# Tuning a nanobody against a bacterial type III effector

The target was a bacterial type III effector, possibly just one domain of the full protein. Its binding site spanned helices, strands and loops, with a mix of aromatic, polar and acidic residues.

Target sequence: MPITTFINKVKTNQSVSFDDTMHIINEHYQYTPTTFSNGLGDNSVTNAAGSNEGSCKIFAFAQLNQLDQQHTLNLFGDFYHQDVLNDPDGNDHQNIRNFMQYGWEGIQFSETNSLRLK

Starting nanobody: EVQLVESGGGLVQPGGSLRLSCAASGFTFRFYDMGWFRQAPGQEREFVAWISSSGEWTYYSDSAKGRFTISRDNAKNTVYLQMNSLKPEDTGVYFCAKPNGVDSLRGGLVSWGQGTQVTVSS

Predicted complex (target, then binder):
Amino acid sequence: MPITTFINKVKTNQSVSFDDTMHIINEHYQYTPTTFSNGLGDNSVTNAAGSNEGSCKIFAFAQLNQLDQQHTLNLFGDFYHQDVLNDPDGNDHQNIRNFMQYGWEGIQFSETNSLRLK
Amino acid sequence: EVQLVESGGGLVQPGGSLRLSCAASGFTFRFYDMGWFRQAPGQEREFVAWISSSGEWTYYSDSAKGRFTISRDNAKNTVYLQMNSLKPEDTGVYFCAKPNGVDSLRGGLVSWGQGTQVTVSS
């Protein structure tokens, strides 16, 4: 599936799975692990390069394609829609929970080249 | 329910090799980073090795670097630790670890296996 077709699907609020998101990213991009932080103040977390491959790919992909906070959350599929939303007081999926609270203001990459088009 | 079952430990002489396996179930294995930790008697668990969900990226403690290799088989839901050139200080219980989310940076909250004993003695 072309990137533009997938992005249009997401922007029109059509359902995508985490597997769909990973497939599109892996098909079209060369990934380079990058350190990024997520959240603000005392709740900020730092994701060291090479850890959190799924979150790093999603946030880099969404930033490159200028997706807003909600469309970016939807890229996580059932990890967001089920695991996080059905357990608002939970402590799993901290990158999803921080992004839900702080949005793009809390995301900072150490380098801007995590994903490069193939 | 998350289950992690380690195997492959045993008694080995210094310089020997062991291959540990961790069979995983109860979650979609291919979406998660996985790790190996170890614990000597009277000490805290320490990081040994970590592998990304795709298997493309690996990280090692200084003591493991160059001697140990972490790998995974996503079709078999299994993570491995090949340990070569074993030393007495490698003795301990080795634990497979799954992070609390699809990423590995949840403040120490991981699921653990039961562990497998590795003993290196002359």

All structures and binding outcomes here were predicted from modeled complexes, not measured. Numbering runs sequentially along each chain, without an antibody scheme. Each candidate was built on the best design so far, called the parent, and compared with it.

## 1. F31->Y + S54->R

With the parent as the baseline, F31->Y + S54->R lowered predicted affinity. In CDR1, binder F31 had rested against target F18, D19 and F79, while S54 in CDR2 had hydrogen-bonded to target E53. The candidate gave no reliable pose, so neither change could be singled out.

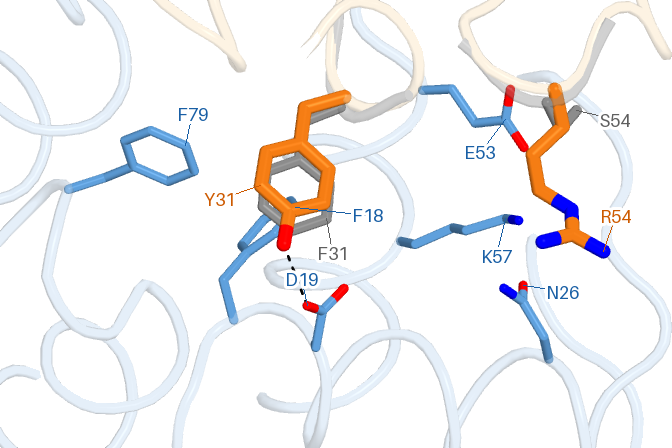
F31->Y + S54->R, with old side chains in gray, new ones in orange, and target residues including F18, D19, E53 and F79 in blue. Only one of the repeated predictions is pictured each time, with dashes for its possible hydrogen bonds; the text counts only contacts that most of the models share.

## 2. Y32->R

Y32->R lost heavily on predicted binding. Binder Y32 had leaned on target F79. The new pose was uncertain, but a flexible, charged side chain was probably a poor substitute for a ring beside that phenylalanine.

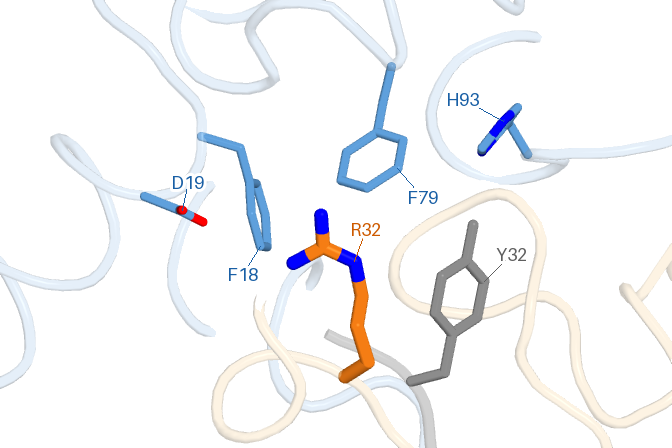
Y32->R with target F18, D19, F79 and H93.

## 3. D33->Y + S52->F

With D33->Y + S52->F, the modeled interaction suffered badly. Binder D33 had hydrogen-bonded to the backbone of target N52, and binder S52 to target E53. Bulky rings may have crowded this polar patch, though there was no dependable pose to confirm it.

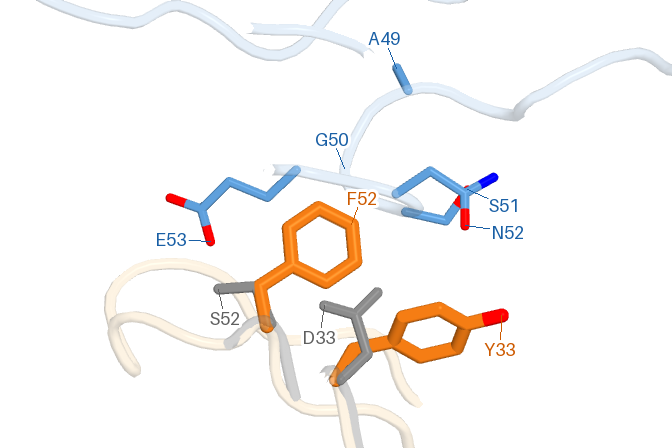
D33->Y + S52->F overlaid on the parent's pose, with target S51, N52 and E53.

## 4. S53->Y + D103->T

S53->Y + D103->T appeared to impair binding in the model. Binder S53 had hydrogen-bonded to target E53. In CDR3, D103 had sat against target N52 and N95 and hydrogen-bonded to target S55. Either change could have disturbed these polar contacts, but the candidate's placement was unresolved.

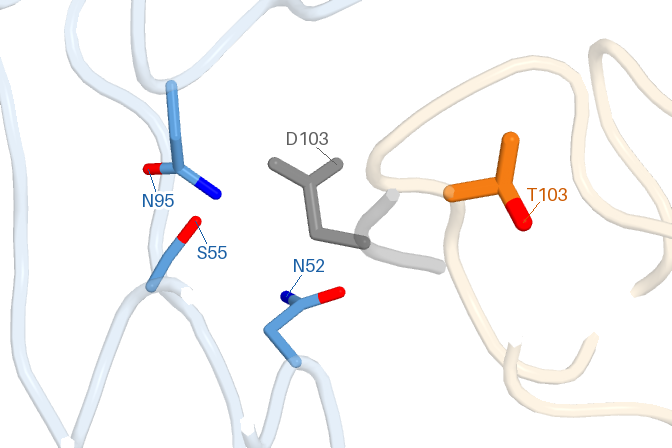
D103->T overlaid on the parent's pose, with target N52, S55 and N95.

## 5. R30->S + F31->Y

R30->S + F31->Y hurt predicted binding severely. Binder R30 had formed a salt bridge with target D19, which binder F31 also touched. Serine could not supply that charge, but without a trustworthy pose the size of the loss went unexplained.

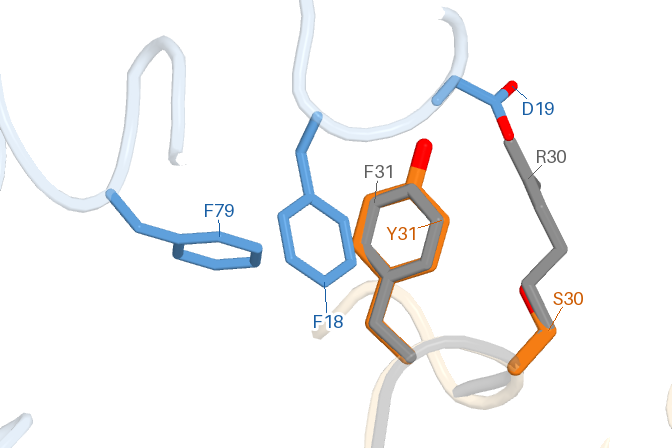
R30->S + F31->Y overlaid on the parent's pose, with target F18, D19 and F79.

## 6. V102->S + R106->T

V102->S + R106->T sharply lowered predicted affinity. Binder V102 had contacted target F79, whereas binder R106 had no consistent partner. Putting a polar serine beside that ring was a plausible cause, although the changes came together and the pose was uncertain.

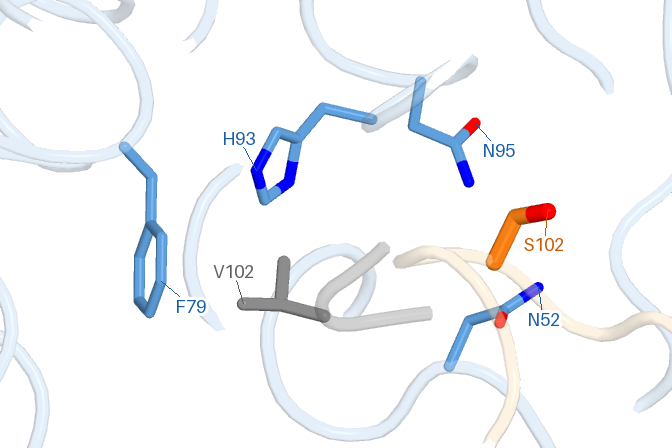
V102->S overlaid on the parent's pose, with target N52, F79, H93 and N95.

## 7. S52->R + Y59->H

S52->R + Y59->H lost by a wide margin on computed binding. Binder S52 had nestled against target E53, and binder Y59 had hydrogen-bonded to the backbone of target A49 and G50. No convincing pose emerged; arginine may have been too large, or histidine too short. The starting design was still the parent.

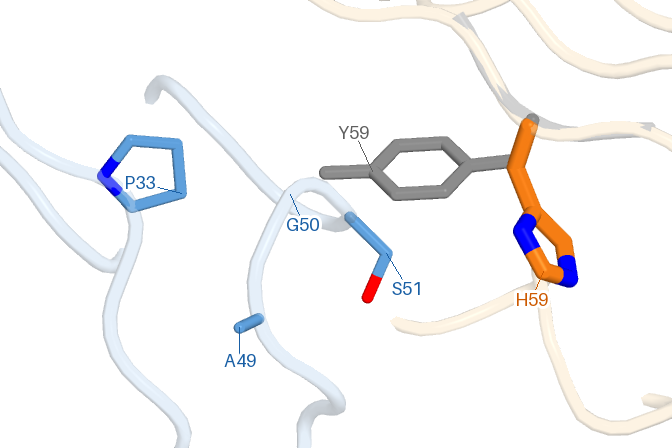
Y59->H overlaid on the parent's pose, with target P33, A49, G50 and S51.

## 8. F31->Y + L105->P

With F31->Y + L105->P, the modeled interaction benefited, and this became the parent. Binder Y31 kept the ring contacts with target F18, D19 and F79 and added a hydrogen bond to D19. Binder L105 had lain against target N47, while proline only grazed that area.

Elsewhere, binder D103 gained a backbone hydrogen bond to target N52, and binder Y32 lost contact with target F79. The new hydroxyl, a stiffer CDR3, or both could have helped.

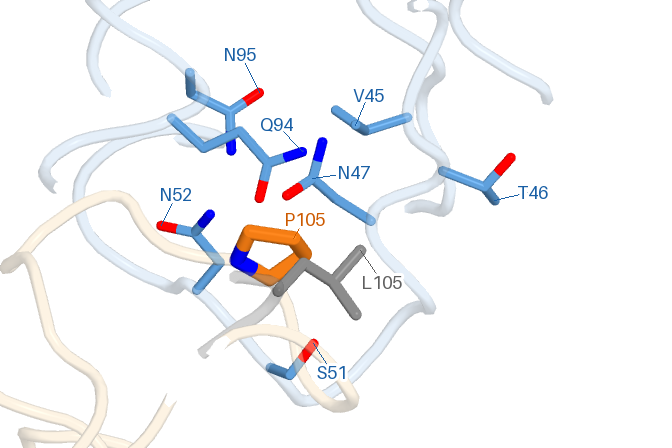
L105->P with target V45, N47, N52, Q94 and N95.

## 9. Y31->F + V102->I

Y31->F + V102->I appeared to improve modeled binding, and both changes were carried forward. Binder position 31 gave up its hydrogen bond to target D19. Binder V102 had touched target F18 and F79; isoleucine also reached target F76 and made a backbone hydrogen bond to target H93.

Binder Y32 regained target F79, while binder D103 lost contacts with target H93 and I96. Fuller packing of the phenylalanine cluster plausibly outweighed the losses, though isoleucine was not tested alone.

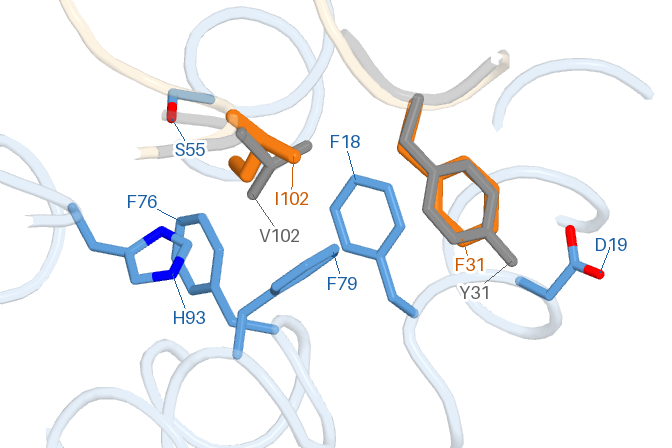
Y31->F + V102->I with target F18, D19, F76, F79 and H93.

## 10. Y32->F + Y59->R

Y32->F + Y59->R hurt predicted binding. Binder F32 still met target F79, as tyrosine had. Binder R59 found no stable partner, giving up the backbone hydrogen bonds to target A49 and G50 and the packing against G50. That made position 59 the likelier cause.

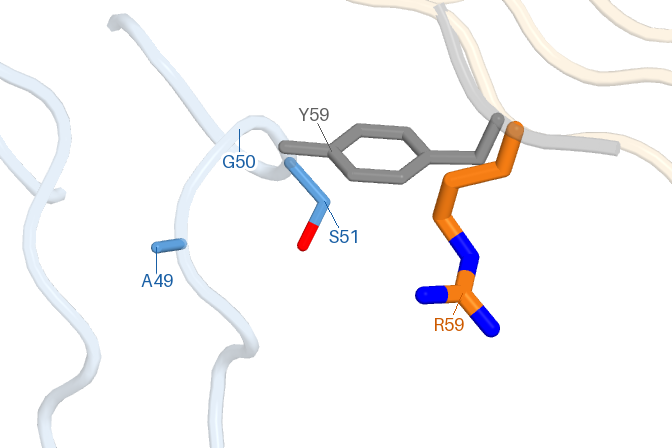
Y59->R with target A49, G50 and S51.

## 11. R30->S

R30->S alone lowered predicted affinity. The salt bridge to target D19 disappeared, and serine made no lasting contact in its place. Binder D33 also ended up near the like-charged target E53. The result suggested that a long, positive side chain was useful opposite D19.

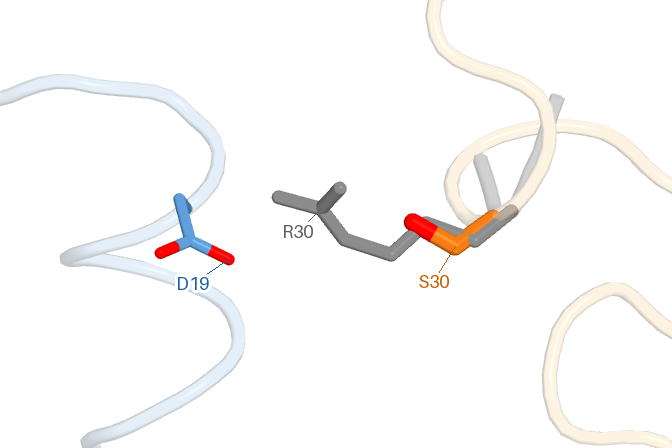
R30->S with target D19.

## 12. I102->Y + L109->Q

Against the parent, I102->Y + L109->Q lost heavily on predicted binding. Binder Y102 still touched target F18, F76 and F79 and reached G54, but traded the backbone hydrogen bond to target H93 for a hydrogen bond to target S55. Binder Q109 hydrogen-bonded to target N91 where leucine had packed, and binder P105 picked up target V45.

These contacts did not explain so large a loss. Tyrosine may simply have been too big to fit without strain.

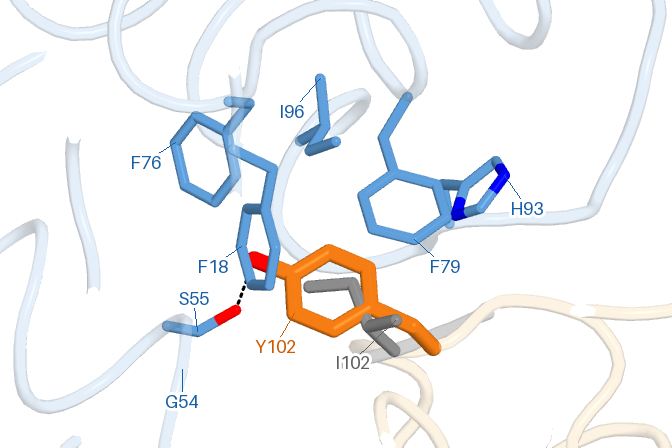
I102->Y with target F18, G54, S55, F76, F79 and H93.

## 13. Y59->W + L109->P

The modeled interaction benefited from Y59->W + L109->P, which gave the next parent. Binder W59 lost tyrosine's hydrogen bonds but spread across target G50 and S51, plausibly because a broad ring suited this loop of small residues. Binder P109 only brushed target N91, which leucine had pressed against.

Binder S53 gained a backbone hydrogen bond to target E53 and binder D103 a hydrogen bond to target H93, although binder D33 approached E53's negative charge. Neither change could be credited separately.

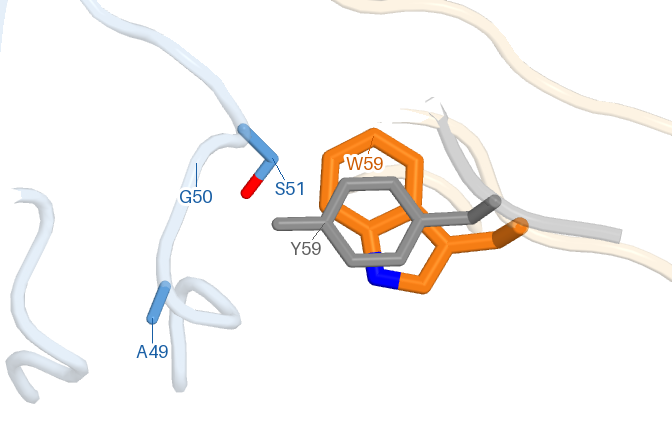
Y59->W with target A49, G50 and S51.

## 14. S52->R

S52->R appeared to impair modeled binding severely. Binder S52 had sat directly against target E53, and the arginine variant could not be placed reliably. Despite the complementary charge, there was probably no room, which also fit the earlier candidates with phenylalanine or arginine here.

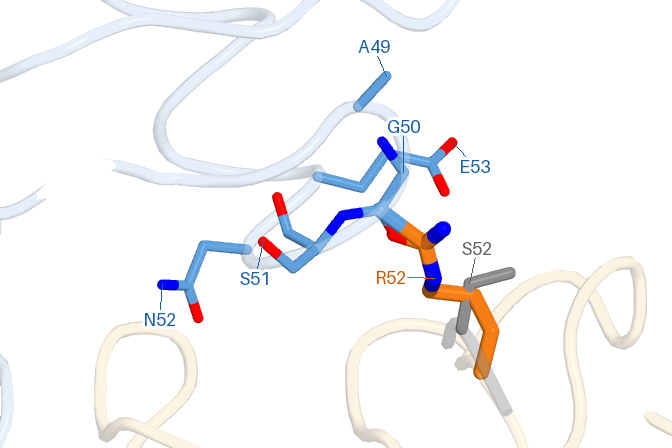
S52->R with target G50, S51, N52 and E53.

## 15. W57->Y

W57->Y helped predicted binding and was kept. Binder W57 had contacted target Y31, P33, G50 and E53, and tyrosine retained all but target Y31. The contacts offered no clear reason for the gain, though the smaller ring may have fit more comfortably.

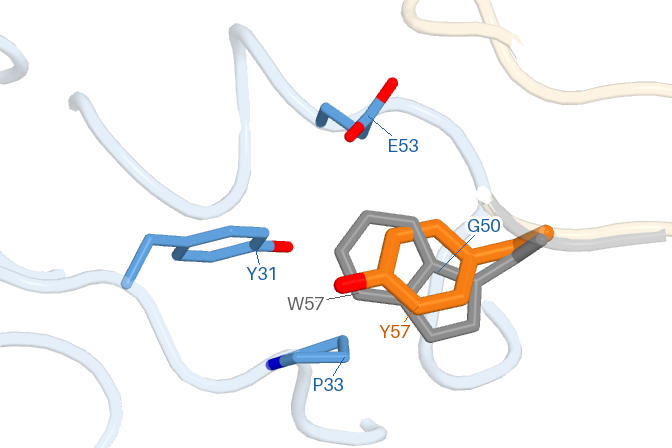
W57->Y with target Y31, P33, G50 and E53.

## 16. Y57->L + N100->V

Y57->L + N100->V greatly lowered predicted affinity. Binder L57 still touched target P33 and G50 but no longer E53. Binder V100 stayed against target D92, yet lost asparagine's hydrogen bonds to the backbone and side chain of target N91. Both aliphatic replacements removed polar groups, and either could have mattered.

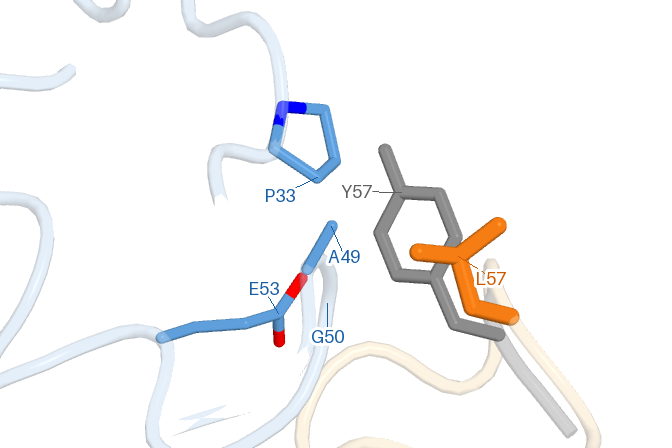
Y57->L with target P33, A49, G50 and E53.

## 17. S54->H + W59->L

S54->H + W59->L fell far behind the parent on computed binding. Binder S54 had hydrogen-bonded to target E53, which histidine hardly reached, and binder L59 lost tryptophan's contacts with target G50 and S51. Binder S53 also lost its backbone hydrogen bond to E53, and binder Y57 its packing there, suggesting that much of CDR2 had loosened.

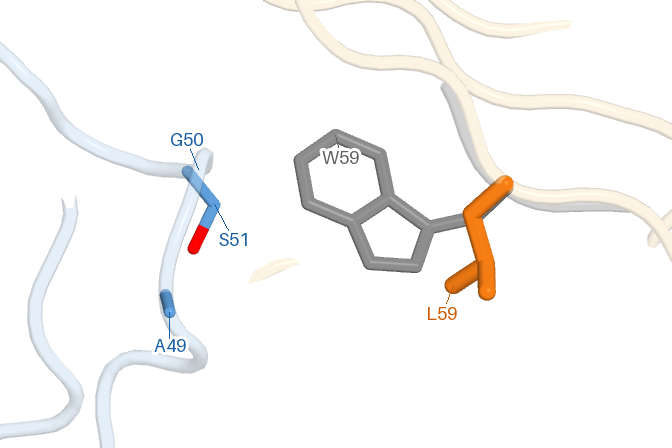
W59->L with target A49, G50 and S51.

## 18. F31->K

With F31->K, the modeled interaction suffered greatly. Like phenylalanine, lysine touched target F18 and F79, and it added a salt bridge to target D19, but binder Y32 lost contact with F79. The charge pair apparently could not make up for removing a ring from this aromatic patch.

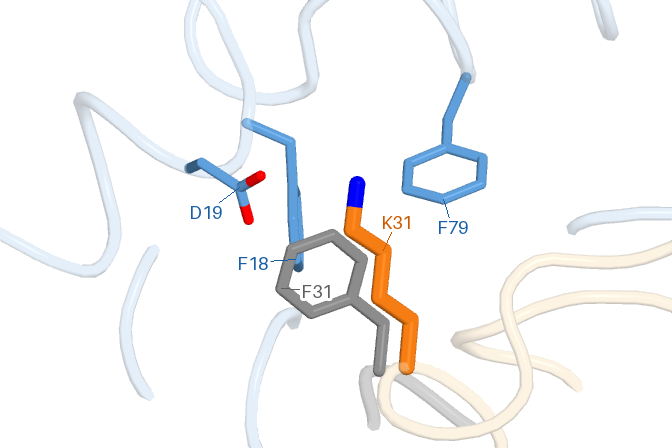
F31->K with target F18, D19 and F79.

## 19. F31->Y + D33->E

F31->Y + D33->E appeared to improve modeled binding, and both changes were kept. Binder Y31 preserved the ring packing and again hydrogen-bonded to target D19. Binder E33 held the hydrogen bond to the backbone of target N52, added packing and a hydrogen bond with target S51, and no longer sat close to target E53. Its extra methylene may have positioned the charge better, although the changes were not separated.

In CDR3, I102 gained contact with target H93 and D103 with target N52 and S55, while binder P105 left target V45.

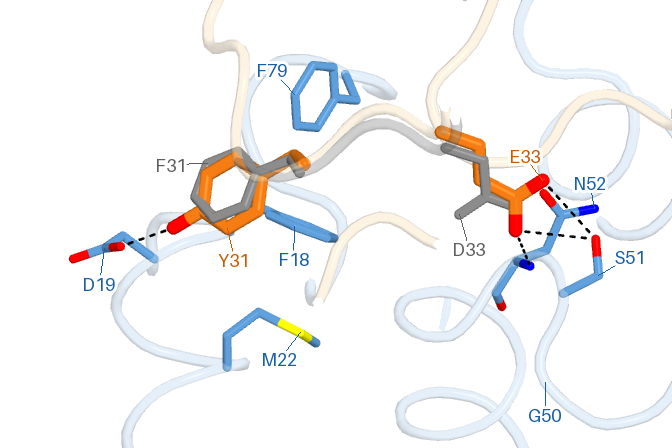
F31->Y + D33->E with target F18, D19, S51, N52 and F79.

## The best design and what the target wants

Candidate 19 was the best overall, with predicted binding far better than the start. It carried F31->Y + D33->E + W57->Y + Y59->W + V102->I + L105->P + L109->P.

Final sequence: EVQLVESGGGLVQPGGSLRLSCAASGFTFRYYEMGWFRQAPGQEREFVAWISSSGEYTWYSDSAKGRFTISRDNAKNTVYLQMNSLKPEDTGVYFCAKPNGIDSPRGGPVSWGQGTQVTVSS

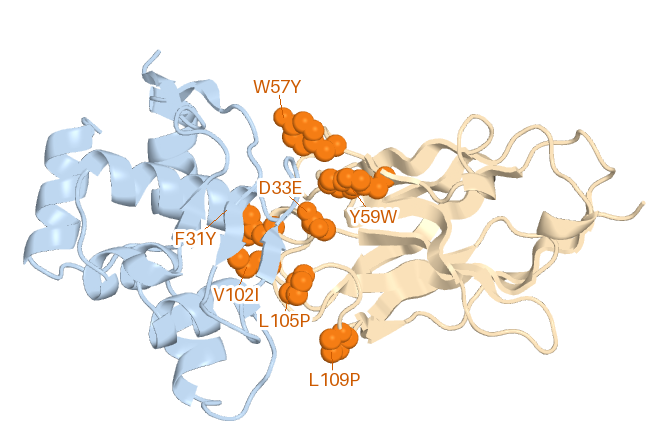
The final complex, with the target in pale blue, the binder in pale orange, and side chains that differ from the start as orange spheres.

The predictions favored covering the target's F18, F76 and F79 cluster with aromatic rings at binder 31 and 32 and a medium-sized aliphatic residue at 102. Phenylalanine and tyrosine at 31 both appeared in improved candidates. The neighboring target D19 was well served by binder R30.

Along target G50 to E53, the models favored small hydrogen-bonding serines at binder 52 to 54, glutamate at 33, tyrosine at 57 and tryptophan at 59. In CDR3, the best design retained polar N100 and D103 to engage the target's N91 to I96 stretch, with prolines at binder 105 and 109. Many of these preferences came from paired changes and were therefore less certain.

The clearest things to avoid, by prediction, were a positive side chain in place of the ring at binder 31 or 32, arginine at 52, and loss of the R30 salt bridge. Paired changes also argued against bulk at binder 53 and 54, and against serine or tyrosine at 102.